Designing a minibinder against a sensory transduction regulator

The site on this sensory transduction regulator, from unclassified Methanoregulaceae, poses a problem of mixed chemistry. Its strands present aliphatic and aromatic side chains among charged and polar ones, with loops and helices alongside. A 63-residue binder has to cover the greasy parts without burying polar groups that have no partner.

Target sequence, possibly one domain of the protein: MAGAVARKEDAEAINELRQYLQEIDVSIVKEFDEGEFRGFWVKFGDYPILIENQKGKWYFIVAFQITLPQGPEQDALNEYYEKKDQHFIFELTKAFTSPLTGFSRIMENGKVVGFTLSRYIYPFYHDFCVKDLDRALQAVVSQGAEGIAFLKTILPTHPEP

Starting binder: MPFLDFEYRIKILKRAYENGTFRVLNYDGDDDDDGFKTLPKKDPKAKILYKINLEVFKKLASQ

Nothing here is measured in a lab; every structure and outcome is a computed prediction. Each variant carries script-chosen changes to the binder and is compared with the parent, the best design so far. The changes come in pairs, so an outcome belongs to the pair.

Variant 1. For binding to the target, p.Ile12Arg + p.Leu25Pro is predicted to be detrimental. In the binder's first strand, Leu25 rests on target Leu50, Glu52 and Ile61, and proline gives up Leu50. Arg12, in the first helix, reaches more of the target than isoleucine does, but only grazes it. Binder Tyr27 gains contact with target Phe37, yet the starting design remains the parent.

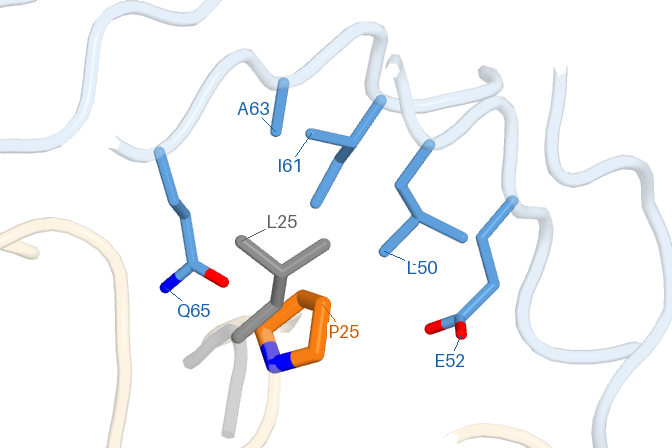
p.Leu25Pro near target Leu50, Glu52 and Ile61, with the old side chain gray, the new one orange and target residues blue. Each close-up shows one of several predicted models, with close polar atoms joined by dashes; some don't hold up in repeat predictions, and the text doesn't count them.

Variant 2. The predicted effect of p.Met1Ser + p.Phe36Leu on binding is a large reduction. No reliable complex emerges. Met1 has no lasting target contact, whereas Phe36, in the binder's second strand, lies against target Thr116. Losing that broad, flat ring is the likelier cause.

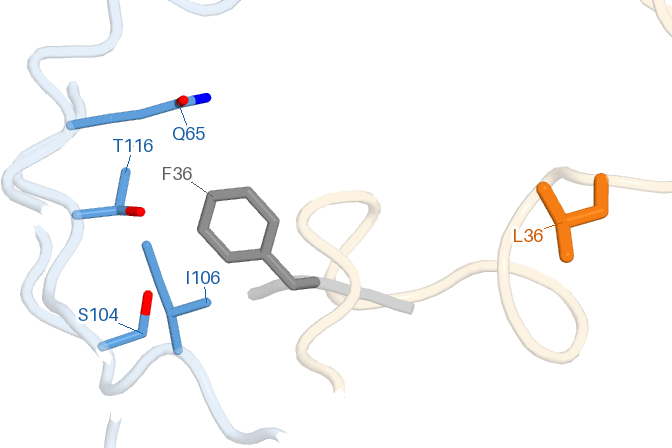
p.Phe36Leu overlaid on the parent's pose, near target Ser104, Ile106 and Thr116.

Variant 3. After p.Arg15Lys + p.Val56Pro, the predicted affinity is much lower. The binder has no dependable placement. Arg15 makes no steady contact in this parent, but Val56, in the second helix, sits on target Lys30 and Trp41. Proline lacks the backbone NH that a helix needs and may distort this stretch of the interface.

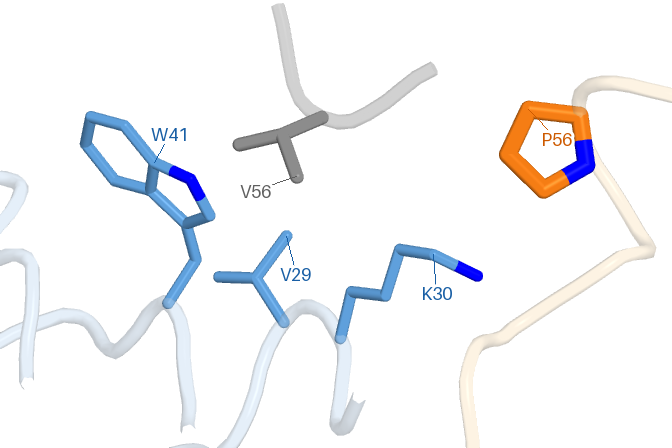
p.Val56Pro overlaid on the parent's pose, near target Val29, Lys30 and Trp41.

Variant 4. Applied to the parent, p.Thr21Phe + p.Gln63Ala is expected to strongly disfavor binding. The modelled pose becomes uncertain. Alanine cannot keep the hydrogen bond from the binder's terminal Gln63 to target Lys43, and phenylalanine adds bulk at a loop position with no steady target contact. These contacts alone hardly explain so large a loss.

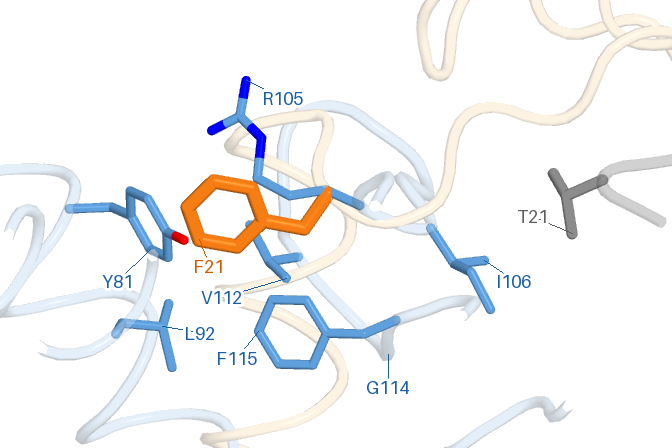
p.Thr21Phe overlaid on the parent's pose, near target Tyr81, Arg105, Ile106 and Phe115.

Variant 5. For binding, p.Phe3Asp + p.Leu49Lys is predicted to be highly detrimental. No trustworthy pose remains. Phe3, in the binder's opening loop, nestles among target Ile66, Leu68, Ile148, Leu151 and Lys152, while Leu49, in the second helix, covers target Phe37. Both changes put charge on largely nonpolar surfaces, where shedding water is probably costly.

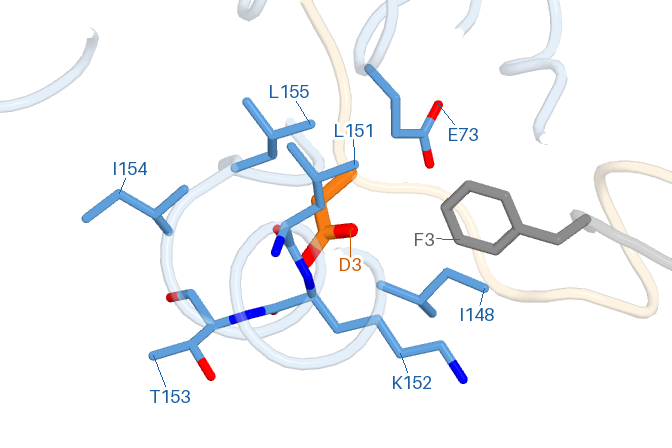
p.Phe3Asp overlaid on the parent's pose, near target Ile148, Leu151 and Lys152.

Variant 6. The computed effect of p.Phe36Gln + p.Val56Met on binding is a steep reduction. The complex is again poorly defined. Glutamine replaces the ring beside target Thr116 with a polar amide. Methionine is hydrophobic and suits a helix, but may be too long for valine's place against target Lys30 and Trp41.

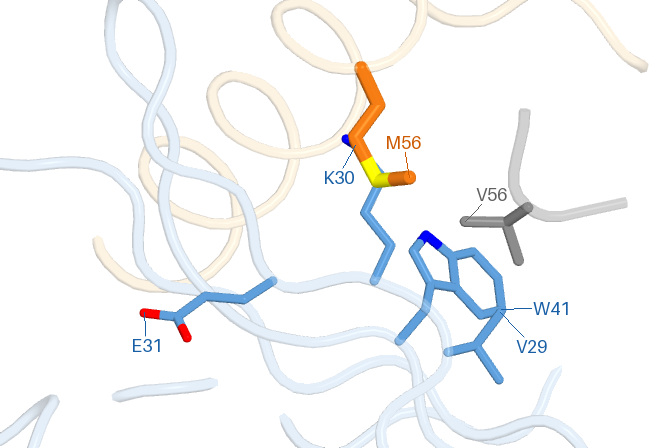
p.Val56Met overlaid on the parent's pose, near target Val29, Lys30 and Trp41.

Variant 7. After p.Tyr27Arg + p.Leu49Lys, the modelled affinity is far lower. No convincing pose is found. Binder Tyr27, in a loop, hydrogen-bonds to target Glu52 and its backbone, and lies against Glu52, Asn53, Gln54, Lys57, Tyr59 and Ile61. Arginine could pair with the glutamate but probably fills this niche less well than a ring. Lys49 again puts charge beside target Phe37.

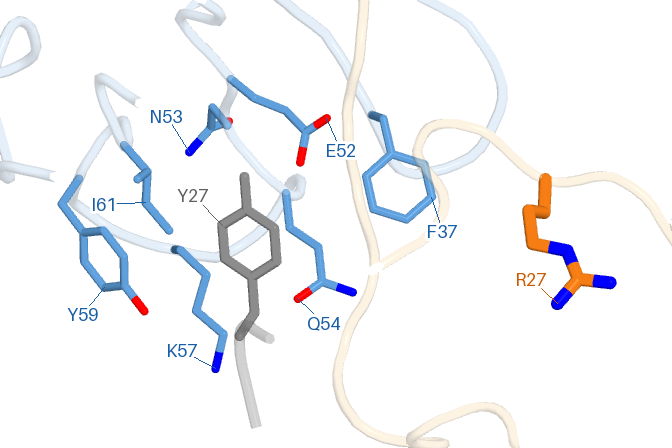
p.Tyr27Arg overlaid on the parent's pose, near target Glu52, Lys57, Tyr59 and Ile61.

Variant 8. Applied to the parent, p.Glu55Asp + p.Val56Thr is predicted to sharply disfavor binding. Modest as the changes look, the binder finds no settled position. Aspartate shortens the side chain that forms a salt bridge with target Lys30, and threonine puts a hydroxyl where valine meets Lys30 and Trp41. Both are also poorer helix formers, which may add to the cost.

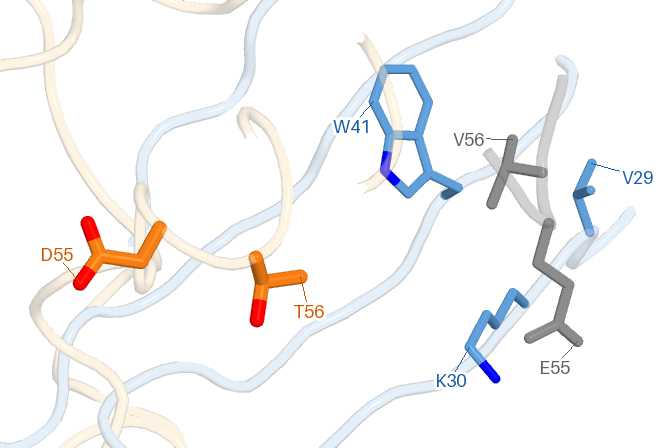
p.Glu55Asp + p.Val56Thr overlaid on the parent's pose, near target Val29, Lys30 and Trp41.

Variant 9. For binding, p.Pro2Ile + p.Lys37Ile is expected to be detrimental. Ile2, in the opening loop, makes firmer contact with target Pro69 than proline does. Position 37, in the binder's second strand, has no steady target contact before or after. The contacts do not explain the decline.

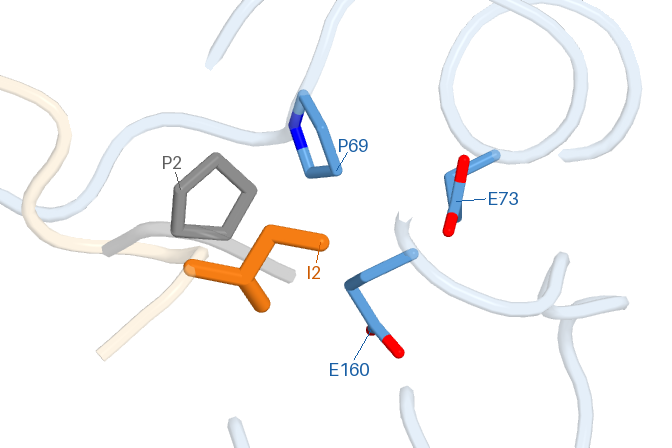
p.Pro2Ile near target Pro69, Glu73 and Glu160.

Variant 10. The predicted effect of p.Ile12Asn + p.Leu49Lys on binding is a large reduction. The pose is unreliable. Ile12 only brushes target Thr67, though asparagine could weaken the binder's first helix. Lys49 has now accompanied a large loss with three different partners, which suggests, without isolating the change, that target Phe37 prefers a nonpolar neighbor.

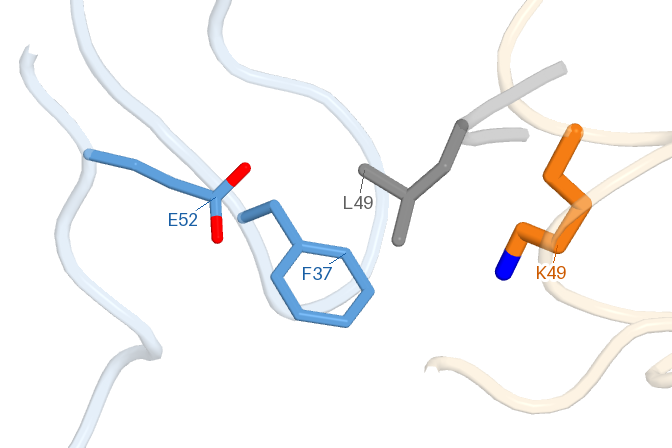
p.Leu49Lys overlaid on the parent's pose, near target Phe37 and Glu52.

Variant 11. After p.Phe3Gln + p.Ile52Val, the computed affinity is much lower. No clear binding arrangement survives. Glutamine is uncharged but still seems ill suited to the hydrophobic pocket around target Ile66, Leu68, Ile148 and Leu151. Valine also trims a carbon from the second-helix side chain that rests on target Lys30 and Phe32.

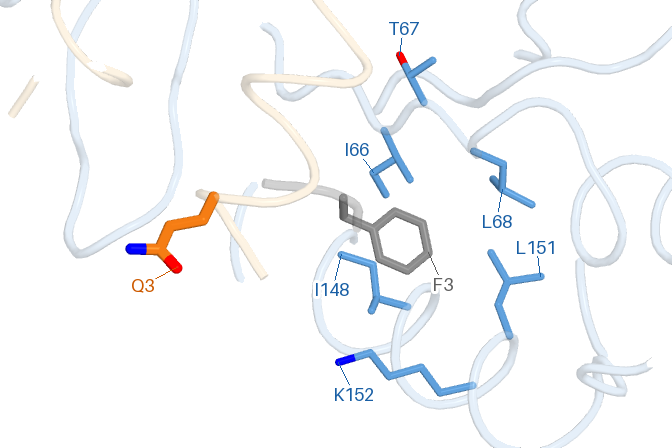
p.Phe3Gln overlaid on the parent's pose, near target Ile66, Leu68, Ile148 and Leu151.

Variant 12. Applied to the parent, p.Arg23Trp + p.Lys45Asn is predicted to strongly disfavor binding. The binder cannot be placed with confidence. Arg23, in the first strand, just skims target Met107, and tryptophan may be too bulky there. Lys45, in the second helix, lies along target Glu36 and Phe37, where asparagine offers neither its reach nor its positive charge.

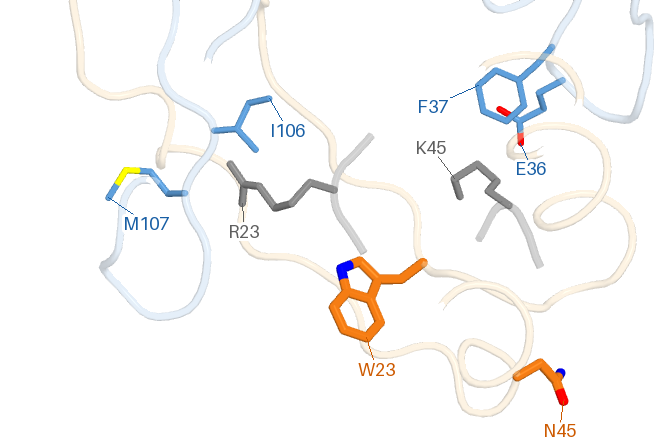
p.Arg23Trp + p.Lys45Asn overlaid on the parent's pose, near target Glu36, Phe37, Ile106 and Met107.

Variant 13. For binding, p.Leu25Asp + p.Asp34Pro is predicted to be severely detrimental. The binder shifts. Asp25 leaves target Leu50, Glu52 and Ile61, perhaps repelled by the glutamate, and only grazes Ser104 and Thr116. Pro34 loses this loop position's backbone hydrogen bond to target Ser104 and merely brushes Phe103. Binder Tyr27 also loses its hold on target Glu52.

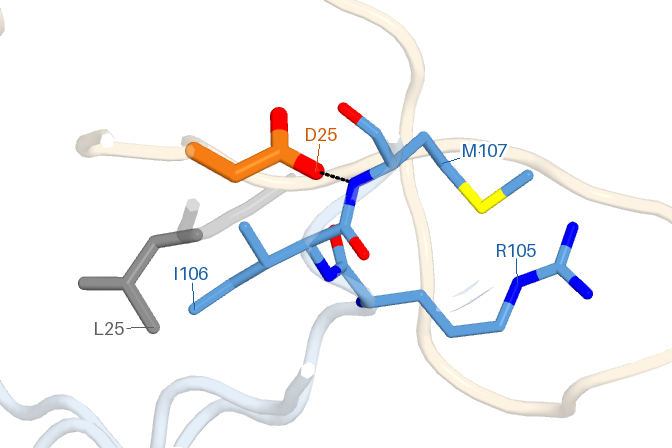
p.Leu25Asp near target Arg105, Ile106 and Met107, with the old binder overlaid on the new pose.

Variant 14. The modelled effect of p.Tyr27Lys + p.Gln63Trp on binding is a large reduction. Lys27 abandons the tyrosine's niche for target Tyr120, and binder Leu25 loses target Glu52. Trp63 touches target Lys43 but makes no hydrogen bond to it. A new salt bridge from binder Asp28 to target Lys57 evidently does not compensate.

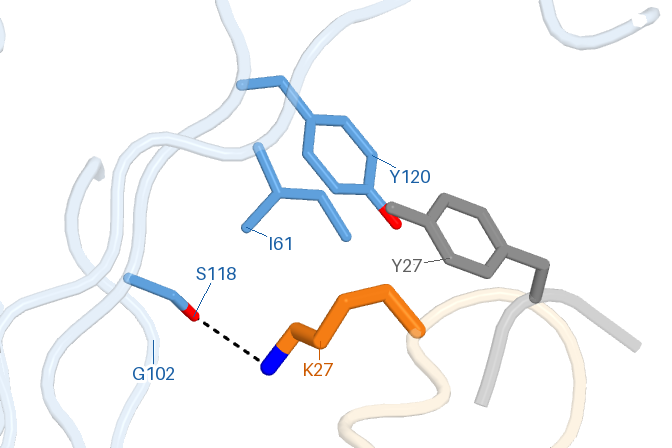
p.Tyr27Lys near target Ile61, Ser118 and Tyr120, with the old binder overlaid on the new pose.

Variant 15. After p.Tyr27Phe + p.Phe57Tyr, the predicted affinity is higher. Phe27 loses the hydrogen bonds to target Glu52 but keeps the ring's packing and makes backbone hydrogen bonds with target Lys57 and Tyr59. The ring therefore seems to matter more than its hydroxyl. In the second helix, binder Tyr57 stays on target Trp41 and adds a hydrogen bond to Gln65, while binder Leu25 picks up target Ala63. This variant becomes the parent.

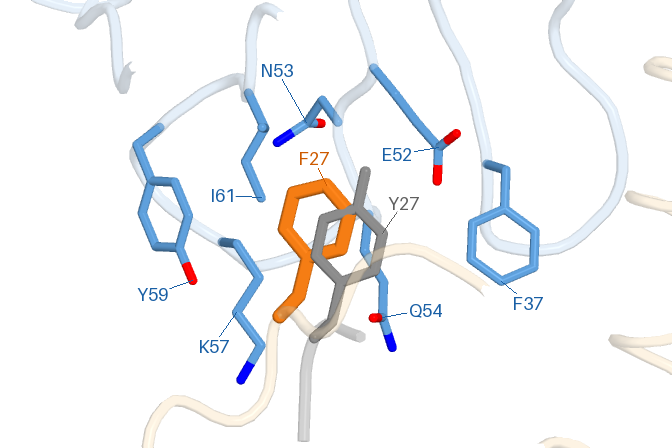
p.Tyr27Phe near target Glu52, Lys57, Tyr59 and Ile61.

Variant 16. Applied to the new parent, p.Arg15Leu + p.Leu25Ile is expected to disfavor binding. In this parent, Arg15 of the first helix forms a salt bridge with target Glu108, which leucine cannot replace. Ile25 keeps target Glu52 and Ile61 but loses Leu50 and Ala63. Either loss could contribute, and neither change is kept.

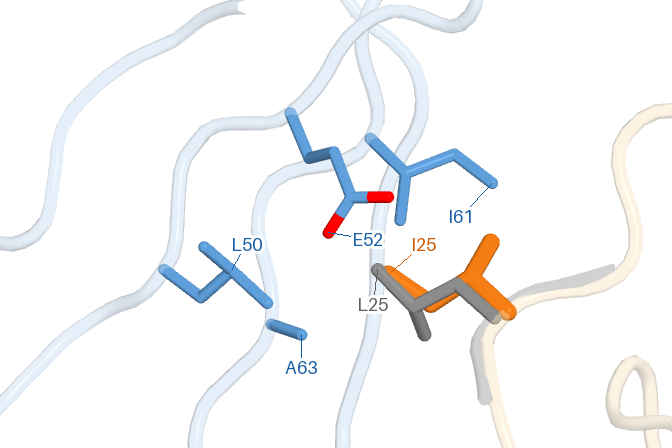
p.Leu25Ile near target Leu50, Glu52, Ile61 and Ala63.

Variant 17. For binding, p.Phe27Tyr + p.Val56Asn is predicted to be highly detrimental. No credible pose remains. Tyrosine at 27 is compatible with a defined complex in the starting design, so suspicion falls mainly on Asn56. It puts a polar amide, and a weak helix former, against target Trp41 and the carbon chain of Lys30.

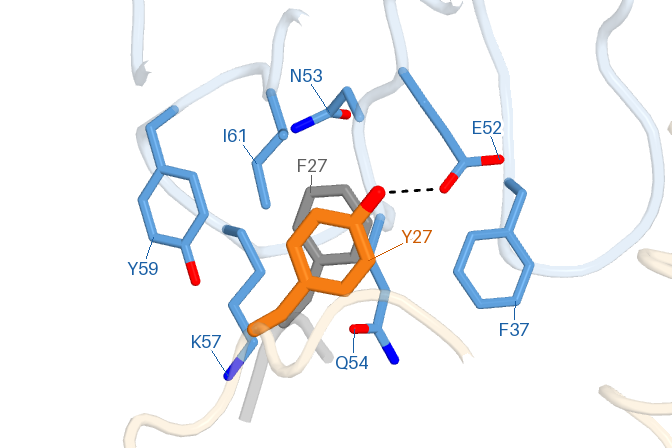
p.Phe27Tyr near target Glu52, Lys57, Tyr59 and Ile61.

Variant 18. The predicted effect of p.Arg9Met + p.Leu25Pro on binding is an improvement. In the first helix, Met9 trades arginine's contact and backbone hydrogen bond with target Gln65 for packing on Ile66, and keeps Thr67. Pro25 holds only target Glu52 and Ile61, like Ile25 in variant 16, so losing Leu50 and Ala63 need not be decisive. Binder Leu4 gains target Phe64, Phe36 gains target Ile61, and Asp34 gains a hydrogen bond to target Ser104. Binder Tyr8 and Ile12 lose packing on target Gln74 and Glu108, respectively. Pro25 also appears in the weaker variant 1, so the accompanying residues matter. This variant becomes the parent.

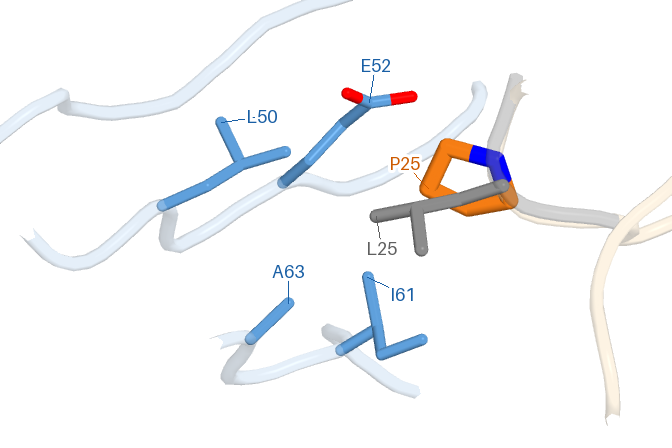
p.Leu25Pro near target Leu50, Glu52, Ile61 and Ala63.

Variant 19. After p.Met9Arg + p.Asn26Ile, the computed affinity is far lower. Arg9 regains its hydrogen bond to the backbone of target Gln65 but gives up Ile66, and Ile26 loses the loop's faint touch on target Tyr59. Binder Leu4, Tyr8 and Pro25 lose target Phe64, Thr67 and Glu52, respectively. This fits methionine seating the first helix better, although Ile26 may share the responsibility. The parent stands.

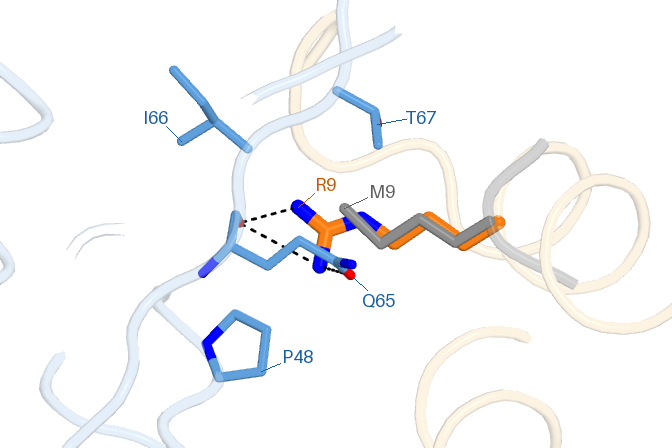
p.Met9Arg near target Pro48, Gln65, Ile66 and Thr67.

The best design is variant 18, carrying p.Arg9Met + p.Leu25Pro + p.Tyr27Phe + p.Phe57Tyr. Its interface is confidently modelled, and it is predicted to bind far better than the start.

Final binder: MPFLDFEYMIKILKRAYENGTFRVPNFDGDDDDDGFKTLPKKDPKAKILYKINLEVYKKLASQ

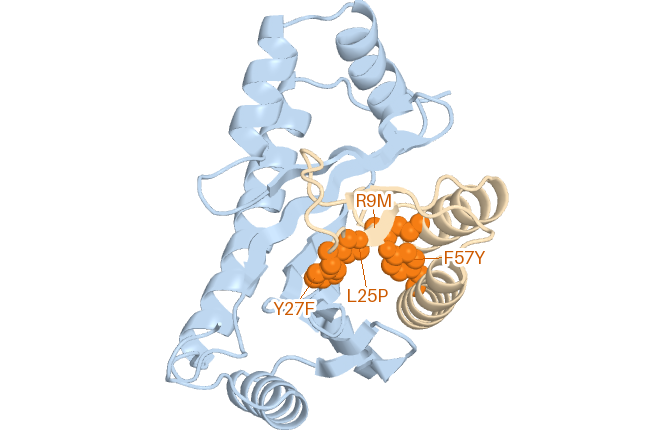
The final complex, with the target pale blue, the binder pale orange and the side chains that differ from the start as orange spheres.

The predictions favor well-fitted nonpolar side chains across this site, although paired changes leave each position's share uncertain. The binder's aromatic anchors are Phe3 in the pocket of target Ile66, Leu68 and Ile148, Phe27 between target Glu52 and Tyr59, and Phe36 on target Ile61 and Thr116. Binder Leu4 and Met9 cover target Phe64 and Ile66, and position 25 accepts leucine or, in some settings, proline. Along the second helix, the favored residues are Leu49 on target Phe37, Ile52 on target Phe32, and compact Val56 with Tyr57 on target Trp41.

Polar groups are favored where they reach a partner: binder Arg15 with target Glu108, Asp34 with Ser104, Asn53 with Trp41, Glu55 with Lys30, Tyr57 with Gln65, and Gln63 with Lys43. The predictions argue against charged or polar replacements at binder positions 3, 25, 49 and 56, against removing the rings at 27 and 36, and against proline or a longer side chain at 56.